Q: The target is a bacterial class I SAM-dependent methyltransferase: MSASPDNYRASYDRVAAEYARQFYDEMARKPFDRLMLDWLAARVADTGTICDMGCGPGQIARYLHDQGAAVGGIDFSGAMVQEAQRLHPTIPFQQGDMLALTGVASASFAGIAAFYSIIHIPRPRVVQALNELRRILLPGGALLLTFHIGTGIRQMAEWYGQPVDLDFLFFEREEMKGYLGAAGFMLDEVIERDPYVGVEVETRRAYIFGHKPADPVTEPGSLEDSDDTSG

The starting binder is a nanobody, numbered sequentially along its chain: QVQLVESGGGLVQPGGSLRLSCVDSRSISNVVIMNWYRQAPGKERELVAALNSRGITVYADSVKGRFTISRDNAKNTVYLQMRDLKPEDTAVYYCNLIEKGQYPNSPWGQGTQVTVSS

Computed backbone of the complex, before any changes:
């Protein structure tokens, strides 16, 4: 049975408390991820807030906050947001759907950390999700997108003793670069690593840094409209 | 224009050691990420080691336990100590220093060649 948006939300709602306990110390065991997040924070500097997109119980947002970044988080699961707020009360968290961030104004964030949040988005809708990420970024804003490298889909029906209905999509690096380009991102770095054995699910990992183009000379409907030629 | 200068490469036998240096005429006090990359002929540039301003280090799996990244702020220098060198370490090595707010245009140096052959 293919997962639906309500099934994804319900699945994560059921596991949120145990997920929060299991992942509370995640960043301590993953120095590569800490350094990638430090790199994102350096690119953003003091230009604004970083969004932890798909934040779960907030461990990534907390890491960024502890390093001095202005940060907030967004997750599709209300129960995850509640866990994040409970565990990290000084960080703002809100519920939102990466496919339609209607509660988030355009140009709200200087950076986005999307750590394994794209992996539940069906391939036909990935560009839609990435368009929303680009929309909420400031011009010149930075994206760090992470995912499992591969070609398949992994179905999970049980997690932490709870019934779930989750699809975990794998992407090839060139495939995701194509989606990011179609969504109007410029690509800066593509980095891969092997998994930390005994620490995480054993998949190869990709990290893509991209950015929203700076204003406005490159906007296709504003300054470069060829139909407005005057002699 | 002042740029990164990598040095310390050379020809070495398998099992040997080299220490690469990266000097930037800019002060490294504003550098938040210090990277070493390498590029072998016909391959993409790959991250070898990184160090942040708080002392967190990461290494490519192929070099873990053999290479050490470090810095000397007084000399404005970042180092890559390479031990137990193998033929597959043969590449041009580049350093890349990321300053706060320097995005996306961190400059690359010319690199330094490391050749490991018997």
């Amino acid at each position: 049975m293919s997962a639906s948006p309500d099934n994804y939300r319900a699945s994560y709602d059921r596991v949120a408390a145990e997920y929060a306990r299991q992942f509370y110390d995640e960043m301590a065991r993953k120095p590569f991820d800490r350094l990638m997040l430090d790199w994102l924070a350096a690119r953003v500097a003091d230009t604004g807030t970083i969004c932890d997109m798909g934040c779960g119980p907030g461990q990534i947002a907390r890491y960024l906050h502890d390093q001095g970044a202005a940060v907030g988080g967004i997750d599709f699961s209300g129960a995850m947001v509640q866990e994040a707020q409970r565990l990290h009360p000084t960080i703002p968290f809100q519920q939102g759907d990466m496919l339609a961030l209607t509660g988030v104004a355009s140009a709200s964030f200087a950076g986005i950390a999307a750590f394994y949040s794209i992996i539940h988005i069906p391939r036909p809708r990935v560009v839609q999700a990435l368009n929303e990420l680009r929309r909420i970024l400031l011009p010149g804003g930075a994206l760090l997108l992470t995912f499992h490298i591969g070609t398949g889909i992994r179905q999970m029906a049980e997690w932490y003793g709870q019934p779930v209905d989750l699809d975990f999509l794998f992407f090839e690096r060139e495939e995701m670069k194509g989606y990011l380009g179609a969504a109007g991102f410029m690509l800066d770095e593509v980095i891969e690593r092997d998994p930390y054995v005994g620490v995480e699910v054993e998949t190869r990992r990709a990290y893509i840094f991209g950015h929203k183009p700076a204003d406005p000379v490159t906007e296709p409907g504003s300054l470069e409209d060829s139909d407005d030629t005057s002699g | 224009q002042v740029q990164l200068v990598e040095s310390g490469g050379g020809l070495v036998q398998p099992g040997g050691s080299l220490r690469l240096s990266c000097v930037d005429s800019r002060s490294i006090s504003n550098v938040v990420i210090m990277n070493w990359y390498r590029q072998a002929p016909g391959k993409e540039r790959e991250l070898v080691a990184a160090l942040n301003s708080r002392g967190i280090t990461v290494y490519a799996d192929s070099v873990k336990g053999r290479f050490t990244i470090s810095r000397d702020n007084a000399k404005n220098t970042v180092y890559l100590q390479m031990r137990d060198l193998k033929p597959e370490d043969t590449a041009v090595y580049y350093c890349n220093l990321i300053e706060k707010g320097q995005y996306p245009n961190s400059p690359w140096g010319q690199g330094t060649q490391v050749t490991v052959s018997s």

A: All structures and binding changes here are computed predictions, not measurements.

Q: Does Val32Met with Arg54Tyr improve the binder's fit to the target?

A: No, predicted binding is far worse. In the parent, Val32 in CDR1 rests against target Ala42, and Arg54 in CDR2 hydrogen-bonds to target Gln67. The candidate cannot be placed reliably on the target, so neither mutation can be singled out. The starting design remains the parent.

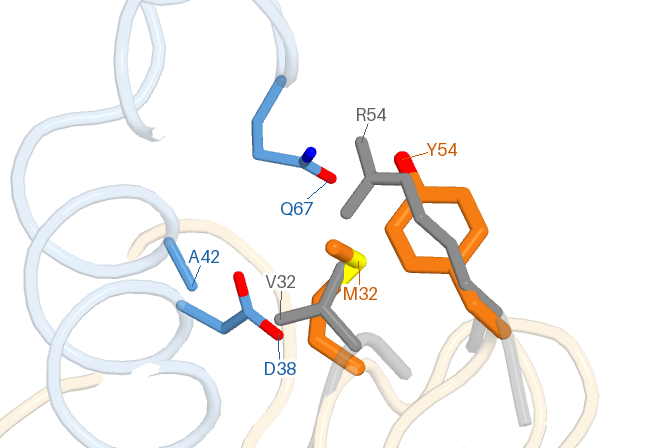
Val32Met and Arg54Tyr near target Asp38, Ala42 and Gln67, with old side chains gray, new ones orange and target residues blue. The close-ups each come from a single predicted structure, whose polar contacts are dashed; the text follows the consensus of the predictions, so the two can differ.

Q: Might the Ile56Leu, Tyr103Leu candidate be expected to bind more poorly?

A: No; it is predicted to bind far better, and becomes the parent. In CDR2, Leu56 keeps isoleucine's contacts with target Pro31 and Arg34 and also reaches Leu35. In CDR3, Leu103 gives up tyrosine's packing on target Arg43 and His211 and its hydrogen bond to the latter, while binder Pro104 gains contact with target Asp188. Fuller hydrophobic packing at 56 may help, but either mutation could be responsible.

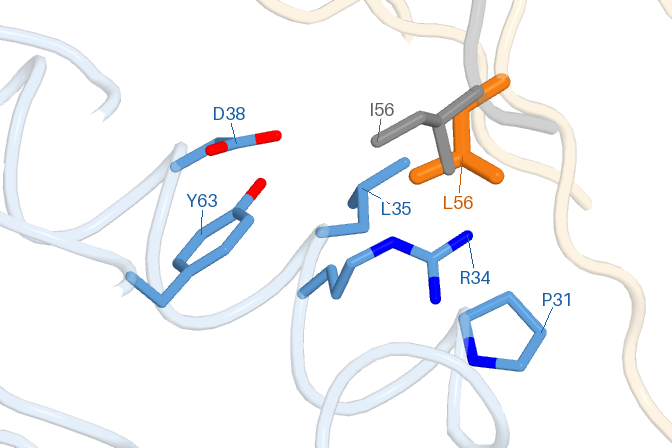
Ile56Leu beside target Pro31, Arg34 and Leu35.

Q: Suppose Leu103Arg were introduced. What would happen to binding?

A: It would likely improve, and Arg103 is carried forward. Neither leucine nor arginine holds a stable contact with the target here, so the contacts do not explain the gain.

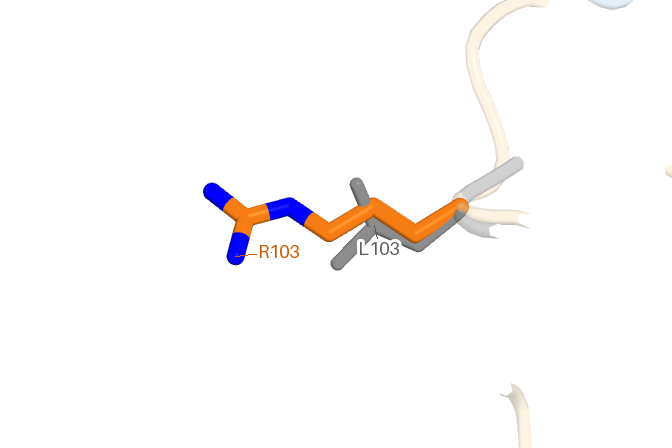
Leu103Arg, with no target residue close enough to be drawn.

Q: Evaluate the effect of Arg54Tyr with Pro104Gly on affinity.

A: Predicted affinity increases, and both join the parent. Tyr54 only grazes target Gln67, losing arginine's hydrogen bond, and Gly104 drops proline's contacts with target Arg43, Asp188 and His211. However, binder Arg103 gains a backbone hydrogen bond to target Arg43, and binder Asn105 a hydrogen bond to target Glu189. Glycine's flexibility may let CDR3 resettle, though its effect is not isolated. Since Tyr54 is tolerated here, Val32Met looks the likelier cause of the first candidate's loss.

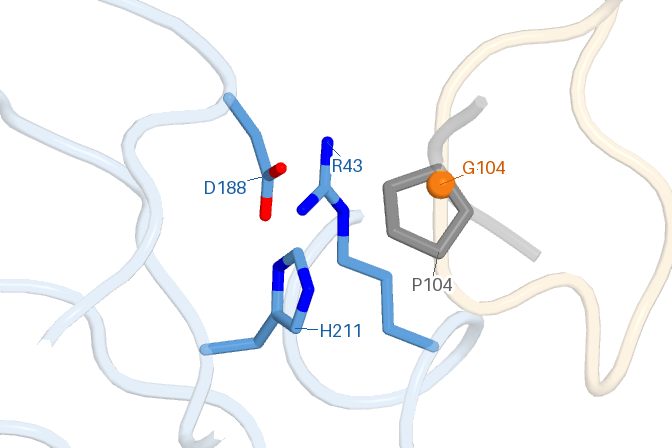
Pro104Gly near target Arg43, Asp188 and His211.

Q: Which direction does binding move with Tyr54Phe and Asn105Ile?

A: Sharply downward in the prediction, so the parent stays. Phe54 loses the faint touch on target Gln67, and Ile105 only brushes target Glu189, unable to make asparagine's hydrogen bond. Binder Leu56 also loses target Arg34, and binder Arg103 its backbone bond to target Arg43. Both mutations remove polar groups, and either loss might matter.

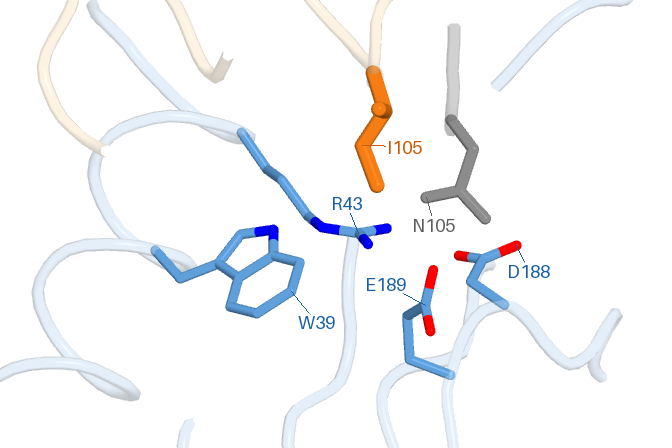
Asn105Ile among target Trp39, Arg43, Asp188 and Glu189.

Q: Does Ile33Phe with Asn52Ile improve complementarity at the interface?

A: No, modelled binding worsens greatly, and both are dropped. The parent's Ile33 nestles against target Leu35, Asp38 and Trp39, while its Asn52 hydrogen-bonds to that same aspartate. The candidate has no dependable binding arrangement. A phenyl ring may crowd the target helix, and isoleucine's side chain cannot donate a hydrogen bond, but these effects cannot be separated.

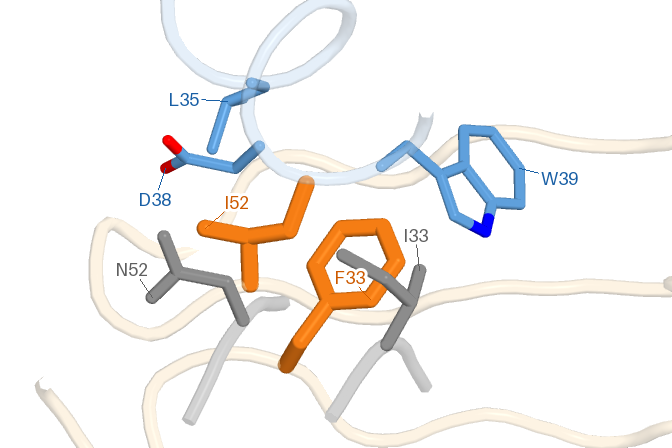
Ile33Phe and Asn52Ile by target Leu35, Asp38 and Trp39.

Q: Might Asn35Gly with Arg103Tyr be expected to weaken binding?

A: Yes, much poorer binding is expected, and the parent stands. Binder Gly35 loses asparagine's contact with target Trp39, whereas Tyr103 keeps arginine's backbone bond to target Arg43 and contact with Gly140. Elsewhere, binder Tyr37 loses its hydrogen bond and packing with target Glu189, and binder Asp61 its salt bridge to target Arg204. New contacts fail to compensate: binder Leu47 meets target Phe32, and binder Tyr54 hydrogen-bonds to target Asp38 and Tyr63. Removing the side chain at binder position 35 may shift the interface, although Tyr103 could contribute.

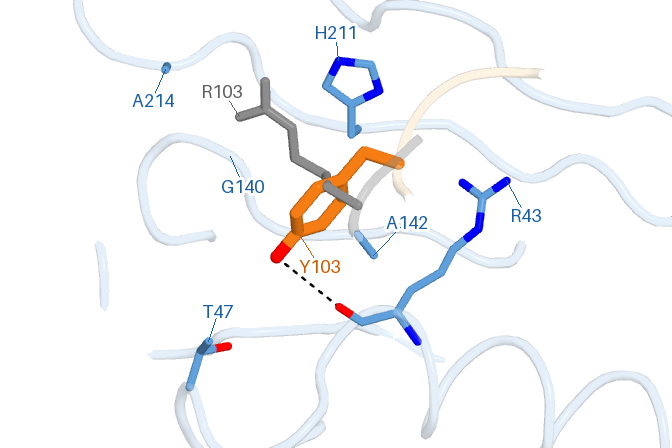
Arg103Tyr near target Arg43, Gly140 and His211.

Q: Suppose Leu51Ile and Lys100Arg were introduced. What would happen?

A: Binding is predicted to improve, making this the new parent. Binder residue 51 only skims target Leu35 either way. Arg100, like lysine, lies against target Ala45 and forms a salt bridge with Asp46, while binder Asn105 loses its bond to target Glu189. Arginine's broad guanidinium group may pair better with the carboxylate, but the contacts do not show which mutation helps.

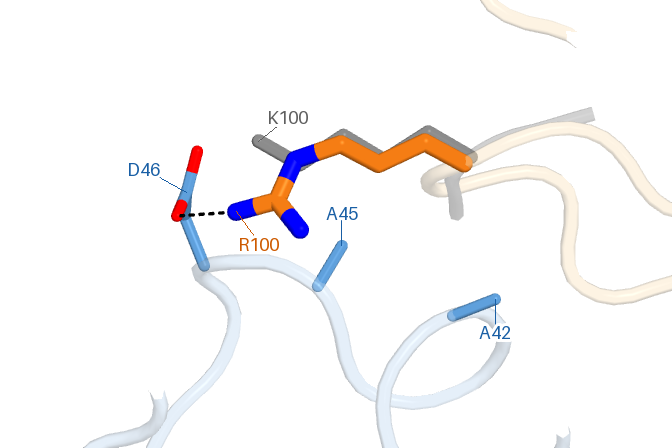
Lys100Arg beside target Ala42, Ala45 and Asp46.

Q: Evaluate the effect of Ile98Gly on affinity for the target.

A: Computed affinity decreases steeply, so Ile98 stays. This CDR3 side chain presses against target Trp39, which glycine hardly reaches. Binder Ile33 also loses contact with target Asp38, though binder Asn105 gains a hydrogen bond to the backbone of target Asp188. This single mutation suggests that hydrophobic bulk against the tryptophan matters; glycine may also loosen the loop.

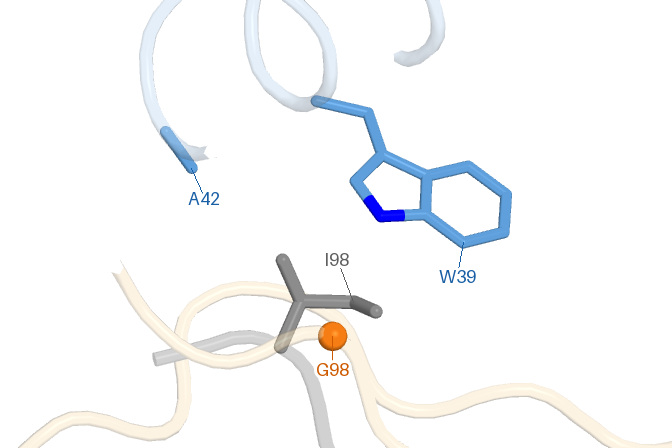
Ile98Gly near target Trp39 and Ala42.

Q: Which way does binding move with Val58Met?

A: Far downward, as modelled, and the parent keeps Val58. Both side chains sit against target Phe32 and Leu35, and the only contact lost is between binder Asp61 and target Arg193. That hardly explains so large a drop; perhaps long, flexible methionine fits this patch less well than a compact, branched residue.

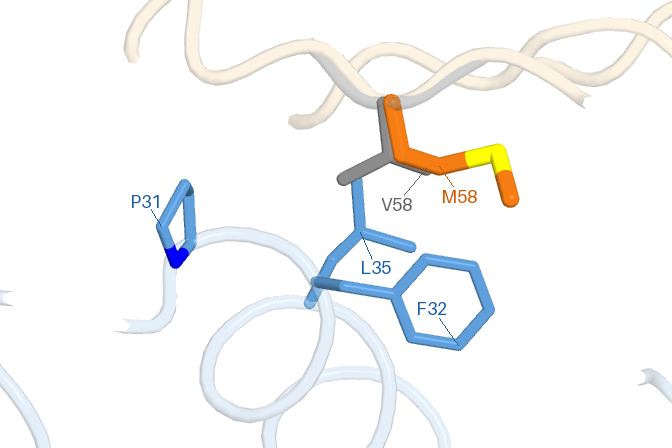
Val58Met beside target Pro31, Phe32 and Leu35.

Q: Does Leu56Lys with Tyr59Trp improve the fit?

A: No, predicted binding is much worse, and neither is kept. The parent's Leu56 covers target Pro31, Arg34 and Leu35, while its Tyr59 scarcely meets target Phe32. No trustworthy complex emerges for the candidate. Lysine would bring positive charge to a largely nonpolar patch beside an arginine, and tryptophan adds bulk, so either could be at fault.

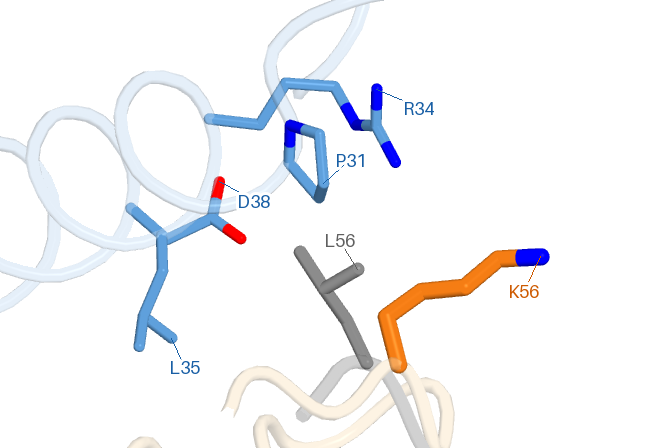
Leu56Lys near target Pro31, Arg34, Leu35 and Asp38.

Q: Might the Arg100Asn candidate be expected to bind more poorly?

A: Yes, far poorer binding is expected, so Arg100 remains. Short, neutral asparagine makes only glancing contact with target Ala42 and Ala45, and the salt bridge to target Asp46 disappears. The position seems to need reach and positive charge.

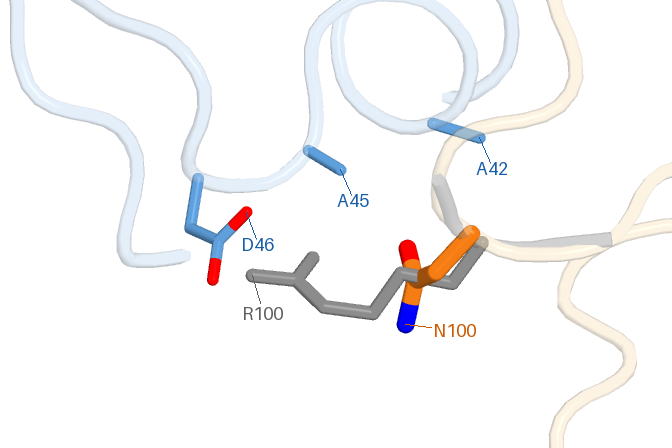
Arg100Asn by target Ala42, Ala45 and Asp46.

Q: Suppose Leu56Val and Val58Ile were introduced. What would happen to binding?

A: Little change is predicted, and the parent is retained. Val56 still touches target Pro31 but falls short of Arg34 and Leu35. Ile58 preserves valine's contacts with target Phe32 and Leu35. Both conservative mutations may be tolerated, or one may offset the other.

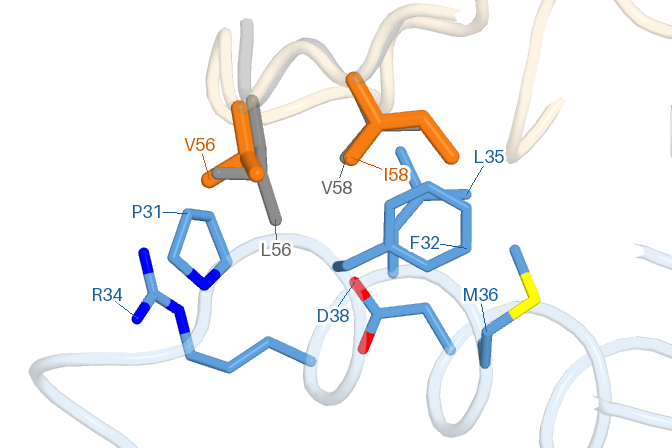
Leu56Val and Val58Ile near target Pro31, Phe32, Arg34 and Leu35.

Q: Evaluate the effect of Arg100Phe on affinity.

A: Expected affinity falls greatly, leaving the parent unchanged. Arg100 engages target Ala45 and Asp46, whereas the candidate finds no convincing position on the target. Phenylalanine is large but cannot form a salt bridge, which, together with the asparagine result, suggests that bulk is no substitute for charge.

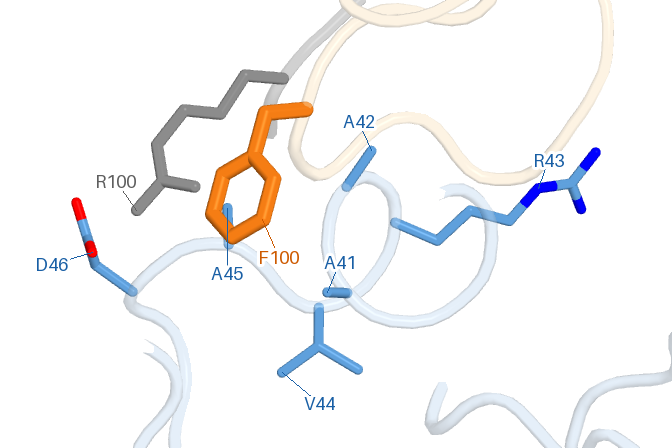
Arg100Phe, laid onto the parent's pose, near target Ala42, Ala45 and Asp46.

Q: Which direction does binding move with Ala50Tyr?

A: Strongly downward in the prediction, so Ala50 is kept. Its methyl group, in CDR2, sits against target Leu35. The candidate's placement is too uncertain to give contacts, but there is plausibly no room for an aromatic ring.

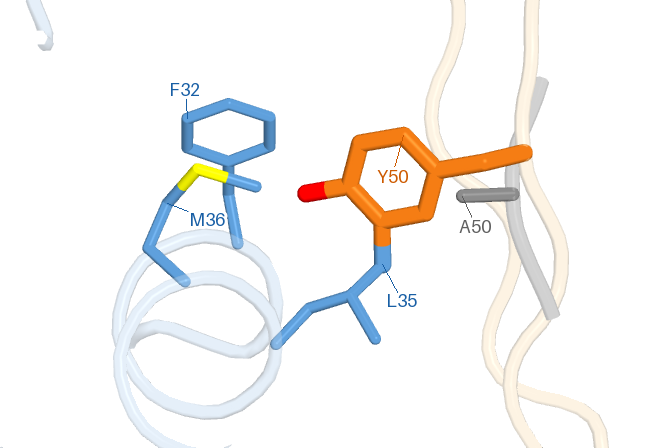
Ala50Tyr beside target Phe32, Leu35 and Met36.

Q: Which design comes out best overall?

A: The one carrying Leu51Ile, Arg54Tyr, Ile56Leu, Lys100Arg, Tyr103Arg and Pro104Gly. Its interface is confidently modelled, and it is predicted to bind far better than the starting design.

Its sequence is: QVQLVESGGGLVQPGGSLRLSCVDSRSISNVVIMNWYRQAPGKERELVAAINSYGLTVYADSVKGRFTISRDNAKNTVYLQMRDLKPEDTAVYYCNLIERGQRGNSPWGQGTQVTVSS

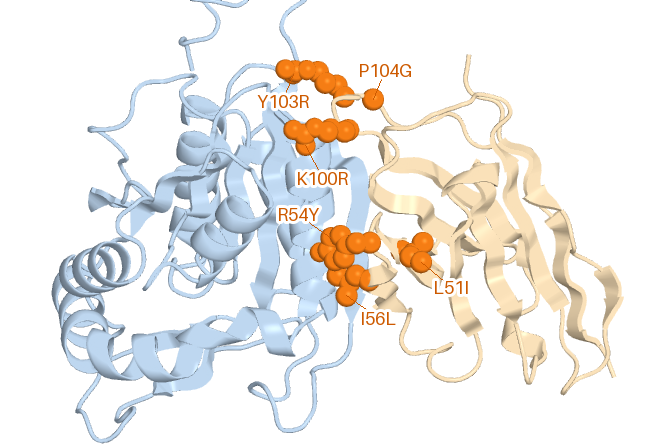
The whole final complex, with the target pale blue, the binder pale orange and side chains that differ from the start as orange spheres.

Q: What does this target want from a binder?

A: The predictions favor compact, nonpolar side chains along the target's helical face from Pro31 to Ala42. Binder Ala50, Leu56 and Val58 gather around target Leu35, binder Ile33 and Ile98 join Asn35 against target Trp39, and binder Val32 meets target Ala42.

Around that core they favor polar partners, most clearly a long, positive side chain at binder position 100 for target Asp46. Binder Asn52 and Tyr37 hydrogen-bond to target Asp38 and Glu189 respectively, and binder Glu44 and Asp61 form salt bridges with target Arg173 and Arg204, though none of these is tested alone. In CDR3, the favored design has Arg103, a flexible Gly104 and a polar Asn105 that ends up bonded to target Arg43.

The single mutations argue against an aromatic ring at binder position 50, methionine at 58, glycine at 98 and a neutral residue at 100. Less certainly, the paired ones warn against extra bulk at 32, 33 or 59, positive charge at 56, and removing the polar side chains at 35, 52 or 105.